# Mutating a minibinder against an anti-sigma factor antagonist

Our target is an anti-sigma factor antagonist from Verrucomicrobiota.

Here is its sequence: MQITKSEQGSWVVLTLVGKLDNTGAAELEAALLPLLTGGSVVLDFTEIEYVASSGFRALMVGLKQQTANQGRFVLAAMSEPVRRFFDIAGLGRVFKIVNTVQSVVDGGV

And here is the minibinder we start from: SSLSEEKRELIKRLAAYLDRLMEELFRLMKEGGEGSEEFERVVRKVKAAADALFMLLLEELLEEEEEEEEEEEQ

Predicted starting complex, target first:
């Protein structure tokens, strides 16, 4: 999995490309840890093809740590099949999921 | 601890099971099988497996946090 960091306004944007599998999850968790400081972090899923269950731990680490630091942790731009899976698995109640990265940046929250 | 090792093994088995269910779910969505009895059975299994997995993952993360705090306090 390829991970690219950028900044848009007050948000740190992680752009994810490929599959969030065992290897991708380890890479994501490593990339997230220095960013989980109570700021605003959004993960861009535009180029994510698939999310395996191993990816859930990395996402939970991000959510837990940002919540503890009163920061924001948002998932954005999922494909319809990936979003549908998150909703079926009950993850839509766990994570904040939005349609576009732009919507969080423009919303200012 | 031996309990943490048993929990890790259960997490691995449950994660593998959930991944197989997710593949089936995605296949059914691609084939237009939404609304079928097969799809609904897979949805219920996904919900149950995901709930169990997230509970175990959360417990693991909280146990790691407690261990870190104890080390810092000592």
């Amino acid at each position: 999995m390829q991970i690219t960091k950028s900044e848009q306004g007050s948000w740190v944007v992680l752009t994810l490309v490929g599959k969030l599998d065992n290897t991708g999850a380890a890479e994501l968790e490593a990339a997230l840890l220095p960013l989980l400081t109570g700021g605003s972090v959004v993960l861009d899923f535009t180029e994510i093809e698939y999310v395996a269950s191993s990816g859930f731990r990395a996402l939970m680490v991000g959510l837990k740590q940002q919540t503890a630091n009163q920061g924001r942790f948002v998932l954005a731009a999922m494909s319809e099949p990936v979003r549908r899976f998150f909703d079926i698995a009950g993850l839509g109640r766990v994570f904040k999921i939005v349609n576009t990265v732009q919507s969080v940046v423009d919303g200012g929250v | 601890s031996s309990l943490s090792e048993e929990k890790r093994e259960l997490i691995k088995r449950l994660a593998a099971y959930l991944d197989r269910l997710m593949e089936e779910l995605f296949r059914l969505m691609k084939e237009g099988g939404e609304g079928s009895e097969e799809f609904e059975r897979v949805v219920r299994k996904v919900k149950a497996a995901a709930d169990a997995l997230f509970m175990l993952l959360l417990e693991e993360l909280l146990e790691e946090e407690e261990e870190e705090e104890e080390e810092e306090e000592q």

Every verdict on binding, like every structure, comes from a computed prediction rather than a measurement.

## 1. E23->A/A50->T

Our first candidate, E23->A/A50->T, is likely beneficial for binding, relative to the starting design. In the binder's first helix, E23 only grazes the target's Y50, and alanine there keeps no lasting contact. In the second helix, A50 rests against the target's A89, while the larger threonine reaches L91 as well. Elsewhere, binder F54 picks up target F95, and binder V46 lets go of target I88.

Threonine may fill this hydrophobic patch better, though we can't separate the two mutations. We carry both forward in our baseline, the best design so far.

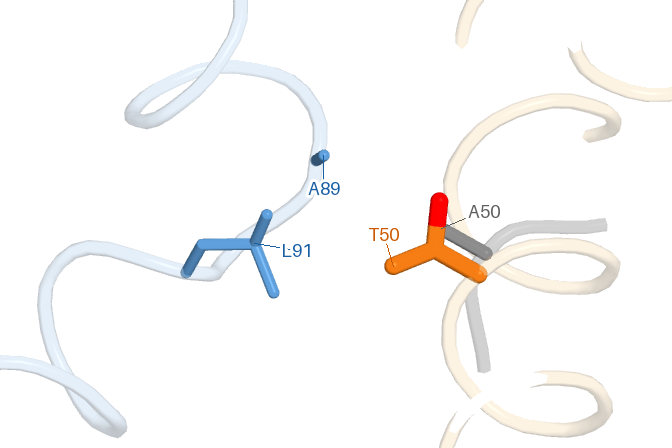
Here is A50->T beside the target's A89 and L91, with the old side chain gray, the new one orange and target residues blue. Only one of the repeated predictions is pictured each time, with dashes for its possible hydrogen bonds; the text counts only contacts that most of the models share.

## 2. A15->S/L61->F

Given A15->S/L61->F, predicted binding drops. Position 15, in the binder's first helix, hydrogen-bonds to the target's S53 through its backbone, and serine preserves that. In the second helix, phenylalanine at 61 meets the target's M60, V61 and K64 just as leucine does, and binder L58 joins in on M60. These contacts don't explain the drop. We keep the baseline.

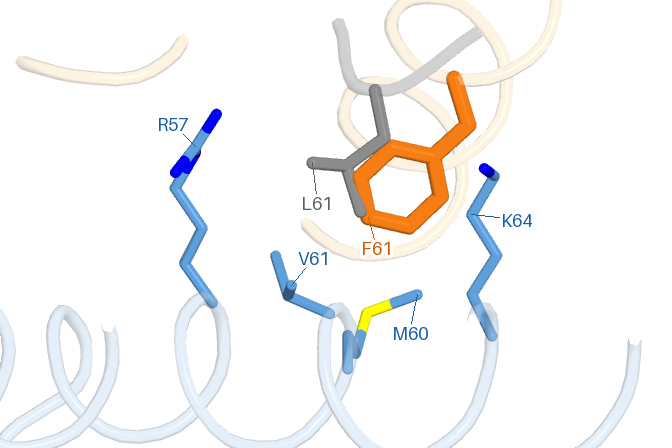
We see L61->F among the target's R57, M60, V61 and K64.

## 3. V43->A/L61->F

V43->A/L61->F makes predicted binding little different. Shortening V43, in the binder's second helix, nearly removes its contact with the target's I88. Binder F39 takes up that residue, while binder K47 shifts from it to target G90. The new F61 adds the target's R57 and binder L58 meets target M60, but binder E64 loses its salt bridge to R57. Perhaps gains and losses cancel. The baseline stands.

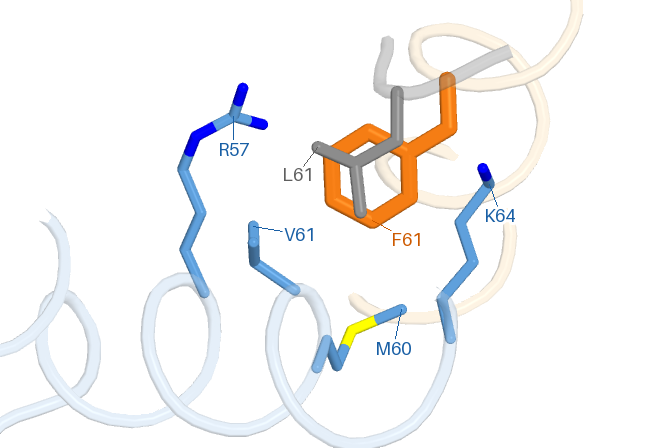
This is L61->F again, with target residues R57, M60, V61 and K64.

## 4. E34->V/F54->Y

Carrying E34->V/F54->Y, the binder is expected to bind much like the baseline. E34, in the binder's loop, forms a salt bridge with the target's R84, whereas uncharged valine can only lean on it. Binder F54 sits among the target's F56, M60, L91 and F95, and tyrosine, with its added hydroxyl, settles against M60 and V94 instead. Both mutations could be harmless, or one could offset the other. We take neither forward from this candidate.

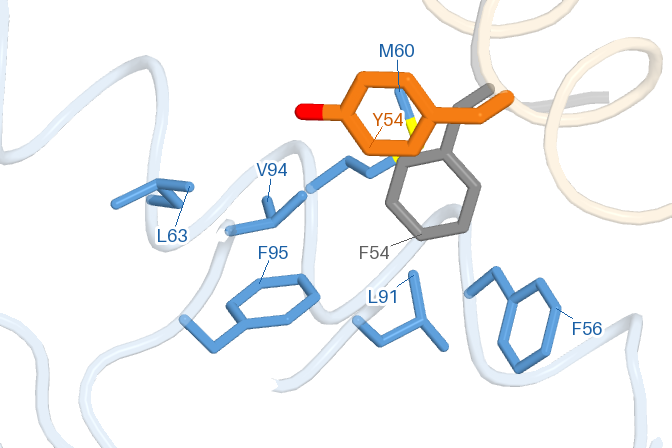
F54->Y appears with the target's F56, M60, L63, L91, V94 and F95.

## 5. E34->V/L61->F

E34->V/L61->F is likely very detrimental to binding, relative to the baseline. The binder can no longer be placed reliably on the target, so we have no new contacts to read. Valine gives up the charge that pairs with target R84, and phenylalanine adds bulk beside target M60 and V61. We've seen each in a neutral pair, so the trouble may lie in combining them. We discard the pair.

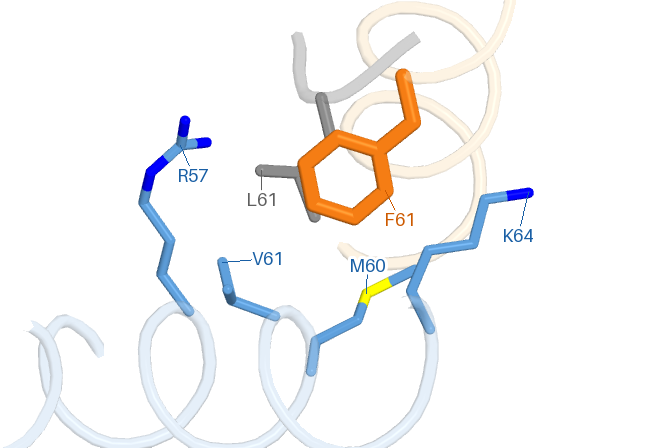
The target's R57, M60, V61 and K64 are drawn around L61->F.

## 6. D19->T/E64->S

With D19->T/E64->S, predicted binding falls steeply. In the baseline, D19 on the first helix hydrogen-bonds to both the backbone and side chain of the target's S53, and E64 on the second forms a salt bridge with the target's R57. Small hydroxyl side chains may be poor substitutes for those carboxylates, but the new arrangement is uncertain and we can't say which loss matters more. We stay with the baseline.

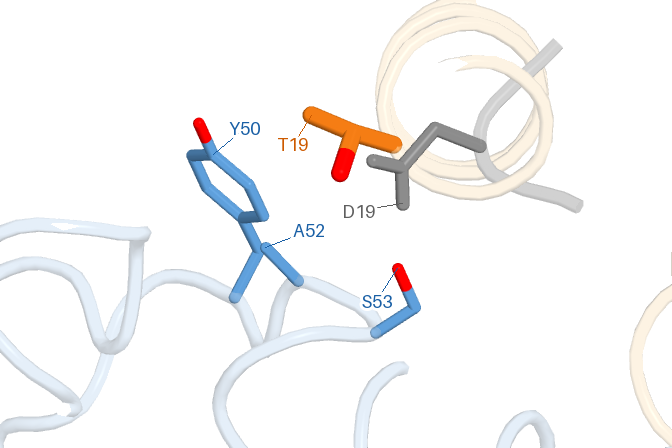
Here we have D19->T near the target's Y50, A52 and S53.

## 7. K47->I/L57->V

K47->I/L57->V makes modelled binding much weaker. Both sit in the binder's second helix, where K47 lies against the target's I88, and L57 against its R57 and M60. The replacements are shorter and branch close to the backbone, which generally suits a helix less well. That is only a possible cause, since no dependable complex emerges. Neither is kept.

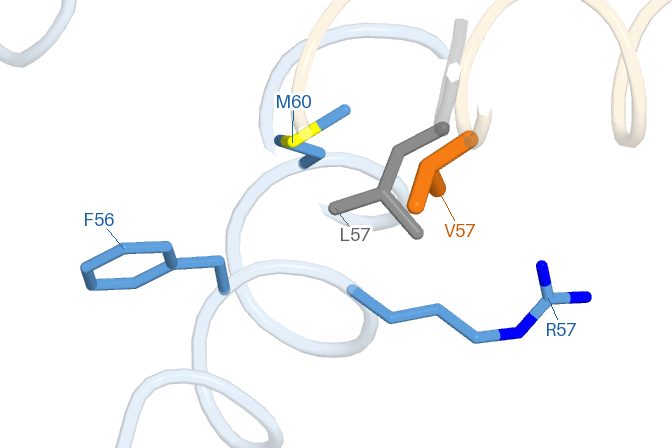
L57->V is shown with target residues F56, R57 and M60.

## 8. D19->L/F26->M

Carrying D19->L/F26->M, the binder is predicted to bind far worse than the baseline. Leucine is about the size of aspartate, but its side chain cannot hydrogen-bond to the target's S53. Farther along the first helix, methionine removes the ring that meets the target's F85. Either could explain why this candidate finds no convincing position, and we set it aside.

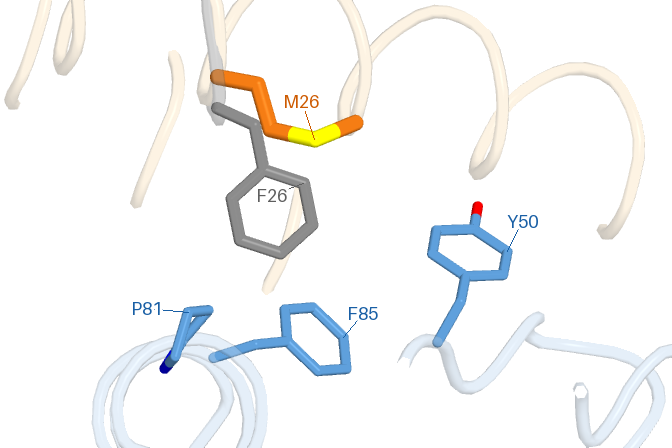
With the variant laid onto the earlier design's pose, we see F26->M by the target's Y50, P81 and F85.

## 9. F26->N/K47->Q

Relative to the baseline, F26->N/K47->Q is likely detrimental to binding. Small, polar asparagine at binder position 26 loses the target's F85 and finds no regular partner. Glutamine at 47 trades packing against the target's I88 for a hydrogen bond to its backbone and contact with A89. The salt bridge from binder E34 to target R84 also disappears. Apparently the new hydrogen bond doesn't repay those losses, and the baseline remains.

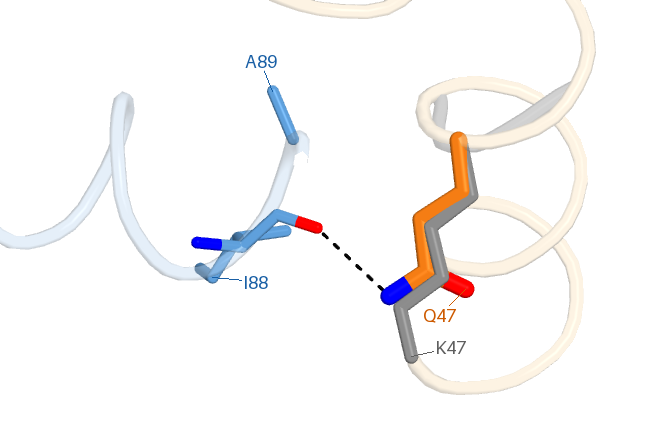
This view shows K47->Q beside the target's I88 and A89.

## 10. A15->S/L25->R

Given A15->S/L25->R, computed binding drops sharply. L25, in the binder's first helix, lies against the target's F85 and I88, a greasy surface that would poorly accommodate arginine's charge. But we have no trustworthy structure to check, and A15->S also appears in an earlier losing pair, so serine may share the blame. We keep neither.

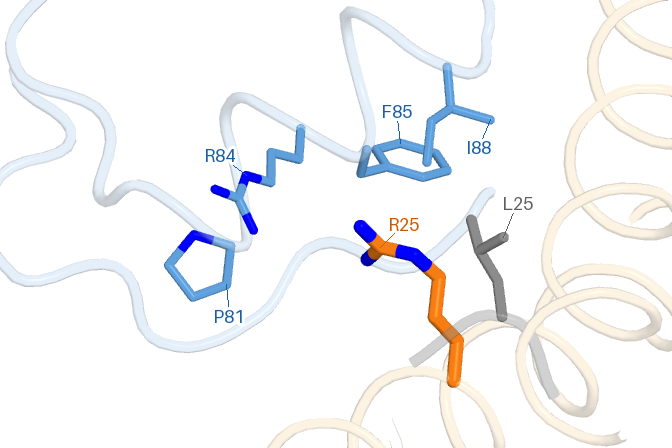
L25->R is drawn with the target's P81, R84, F85 and I88.

## 11. D19->N/F26->V

D19->N/F26->V makes predicted binding far weaker, and leaves the binder's placement in doubt. Asparagine keeps roughly aspartate's shape, but loses the charge and swaps an acceptor oxygen for a donor group, which may suit the target's S53 less well. Valine, meanwhile, removes the ring next to the target's F85, so we can't pin this on position 19 alone. The baseline is unchanged.

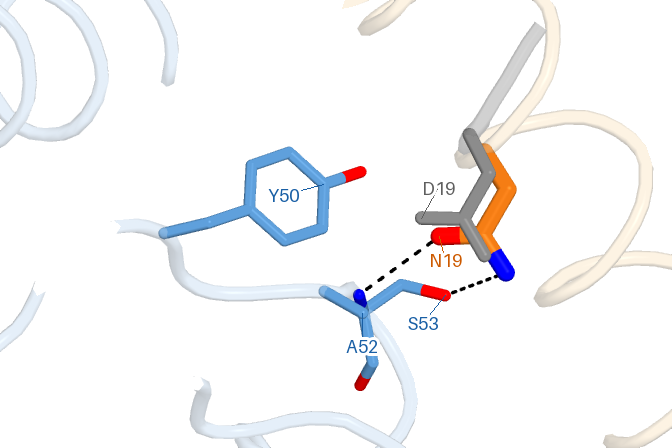
We look at D19->N alongside target residues Y50, A52 and S53.

## 12. V43->A/F54->Y

Carrying V43->A/F54->Y, the binder is predicted to bind better than the baseline. Alanine at 43 largely withdraws from the target's I88, and the binder's F39 and V46 now meet that residue. Binder K47 moves from I88 to target A89. Tyrosine at 54 again keeps the target's M60 and exchanges F56, L91 and F95 for V94, while binder L61 loses target K64.

A smaller residue at 43 may let its neighbors settle around I88. But remember that each mutation, with a different partner, gives a level result, so the credit belongs to the pair. Both join E23->A/A50->T in our new baseline.

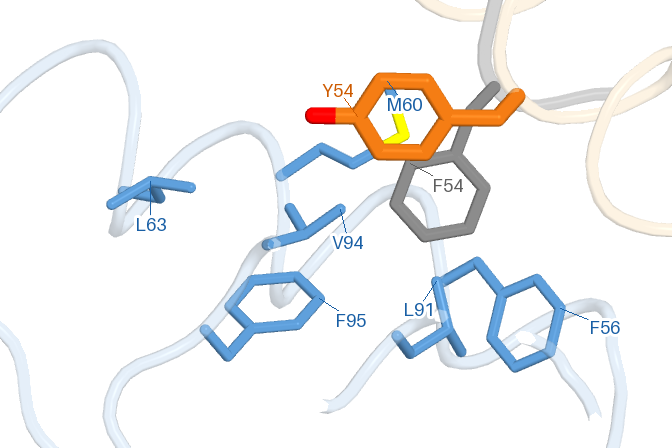
Here F54->Y is surrounded by the target's F56, M60, L63, L91, V94 and F95.

## 13. V46->H/Y54->F

V46->H/Y54->F is likely to harm binding severely, relative to this new baseline. V46, in the binder's second helix, nestles among the target's F85, I88 and A89, while Y54 meets M60 and V94. The mutant gives no reliable geometry. Since earlier baselines accommodate phenylalanine at 54, suspicion falls mainly on histidine, larger and more polar than valine, in a hydrophobic spot. We keep V46 and Y54.

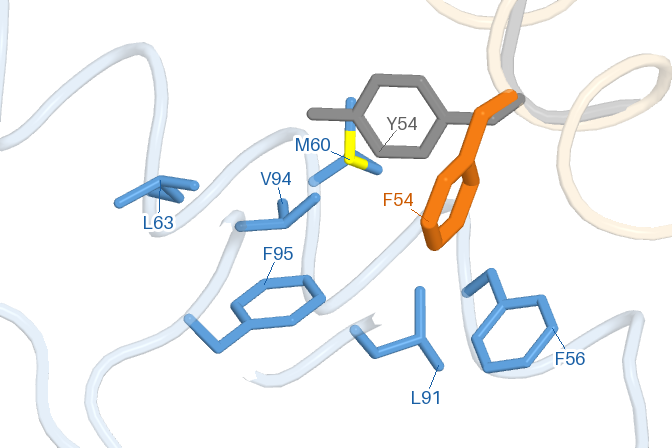
Y54->F is shown against the target's F56, M60, L63, L91, V94 and F95.

## 14. L25->F/M29->Q

With L25->F/M29->Q, predicted binding stays about level. On the binder's first helix, phenylalanine at 25 keeps the target's I88 and adds R84 and F85, while glutamine at 29 touches target P81 in place of R84. Binder M22 gains target F56, and binder V46 loses I88. The packing seems to be redistributed without net benefit, so we hold on to the baseline.

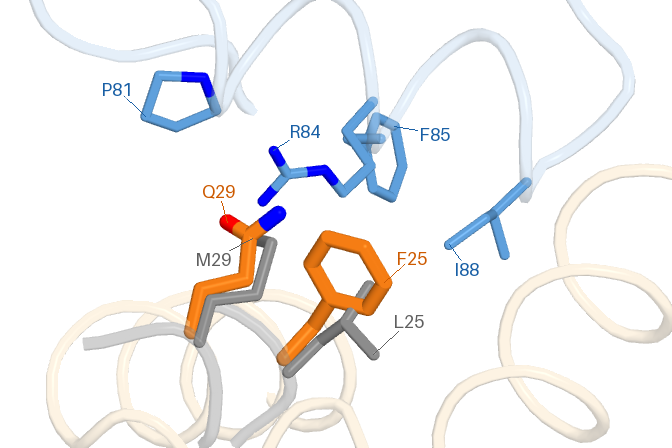
We see L25->F/M29->Q with the target's P81, R84, F85 and I88.

## 15. D19->M/L62->Y

D19->M/L62->Y is expected to make binding much weaker. Methionine can't reproduce aspartate's hydrogen bonds to the target's S53, and tyrosine puts a large ring where L62, in the binder's second helix, touches the target's K64. The complex is too uncertain to interpret, although the earlier losses involving D19 make it the likelier cause. Neither mutation goes forward.

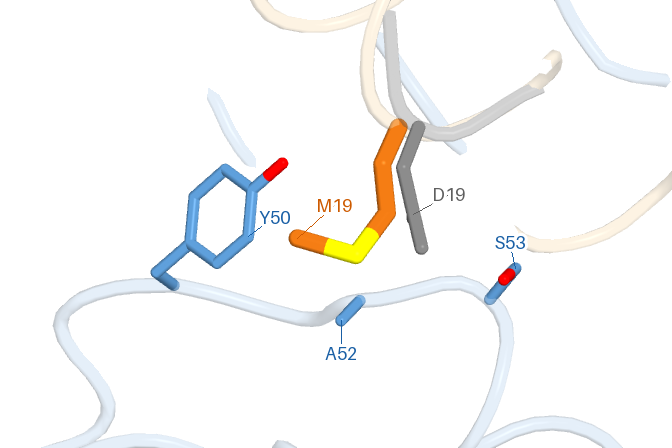
D19->M appears near the target's Y50, A52 and S53, with the variant overlaid on the earlier design's pose.

## 16. E34->I/L57->I

Carrying E34->I/L57->I, the binder is modelled as binding about as well as the baseline. In the loop, isoleucine replaces the salt bridge to the target's R84 with simple packing. At binder position 57, it keeps leucine's contacts with target R57 and M60, so branching near the backbone seems tolerable here. Binder M29 gains target P81 and binder L61 regains target K64, but binder K47 comes near the target's R93, another positive charge. These effects may balance, and the baseline stays.

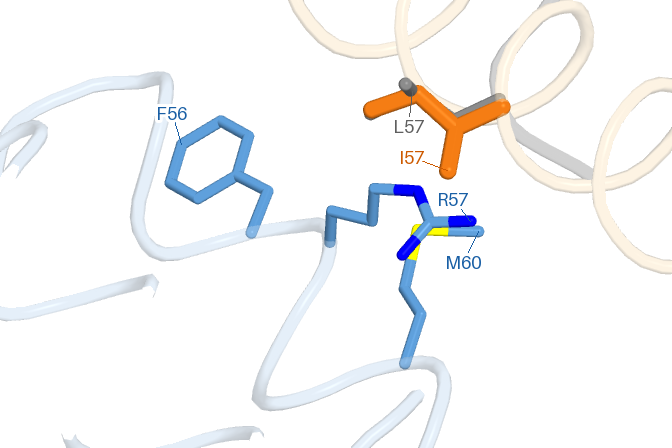
This is L57->I beside the target's F56, R57 and M60.

## 17. D19->K/E34->R

D19->K/E34->R is likely highly detrimental to binding, compared with the baseline. Both mutations turn a negative charge positive. Lysine cannot accept hydrogen bonds from the target's S53, and arginine would tend to repel the target's R84. Either is a plausible cause, but with no credible placement we can't choose, and we drop both.

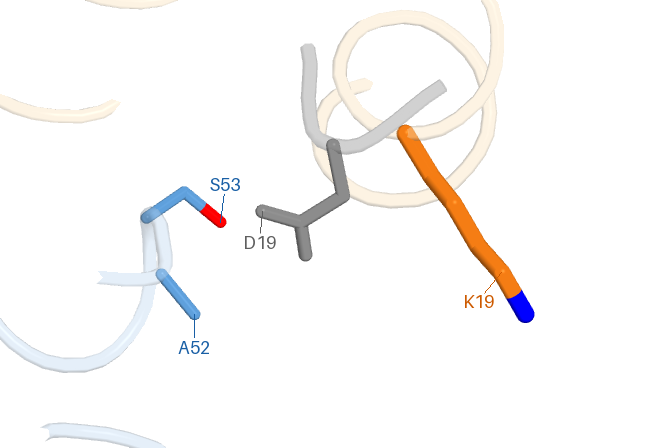
Superimposed on the earlier design's pose, the variant shows D19->K by the target's A52 and S53.

## What this target wants

Our best design is candidate 12, which carries E23->A/V43->A/A50->T/F54->Y. It is predicted to bind far better than the starting design, and its interface is modelled with confidence.

Here is its sequence: SSLSEEKRELIKRLAAYLDRLMAELFRLMKEGGEGSEEFERVARKVKAATDALYMLLLEELLEEEEEEEEEEEQ

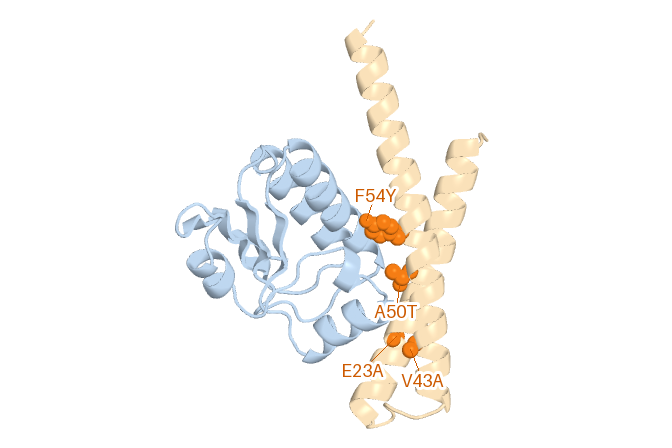
The whole final complex shows the target in pale blue and the binder in pale orange, with side chains that differ from the start as orange spheres.

So what do the predictions favor? We only see mutations in pairs, so our reading of any single position is an inference. On the binder's first helix, they favor aspartate at 19, hydrogen-bonding to the target's S53 alongside the backbone of binder A15. They also favor a hydrophobic face, with L18, M22, L25 and F26 covering the target's F56, F85 and I88. Position 26 seems to want its aromatic ring, and 25 can accept one.

On the second helix, they favor compact side chains around the target's I88, A89 and L91: alanine at 43, valine at 46 and threonine at 50. That alanine pays off together with tyrosine at 54, against the target's M60 and V94. Leucine or isoleucine at 57 and leucine at 61 continue the packing around target M60. At the edges, binder E60 and E64 pair with target R57, binder E65 with target K64, and binder E34 with target R84, although a hydrophobic residue at 34 is sometimes tolerated.

The predictions argue most consistently against replacing binder D19, since every candidate that does so fares far worse. They also discourage losing the ring at 26, and cast suspicion on serine at 15, positive charge at 25 or 34, histidine at 46 and extra bulk at 61.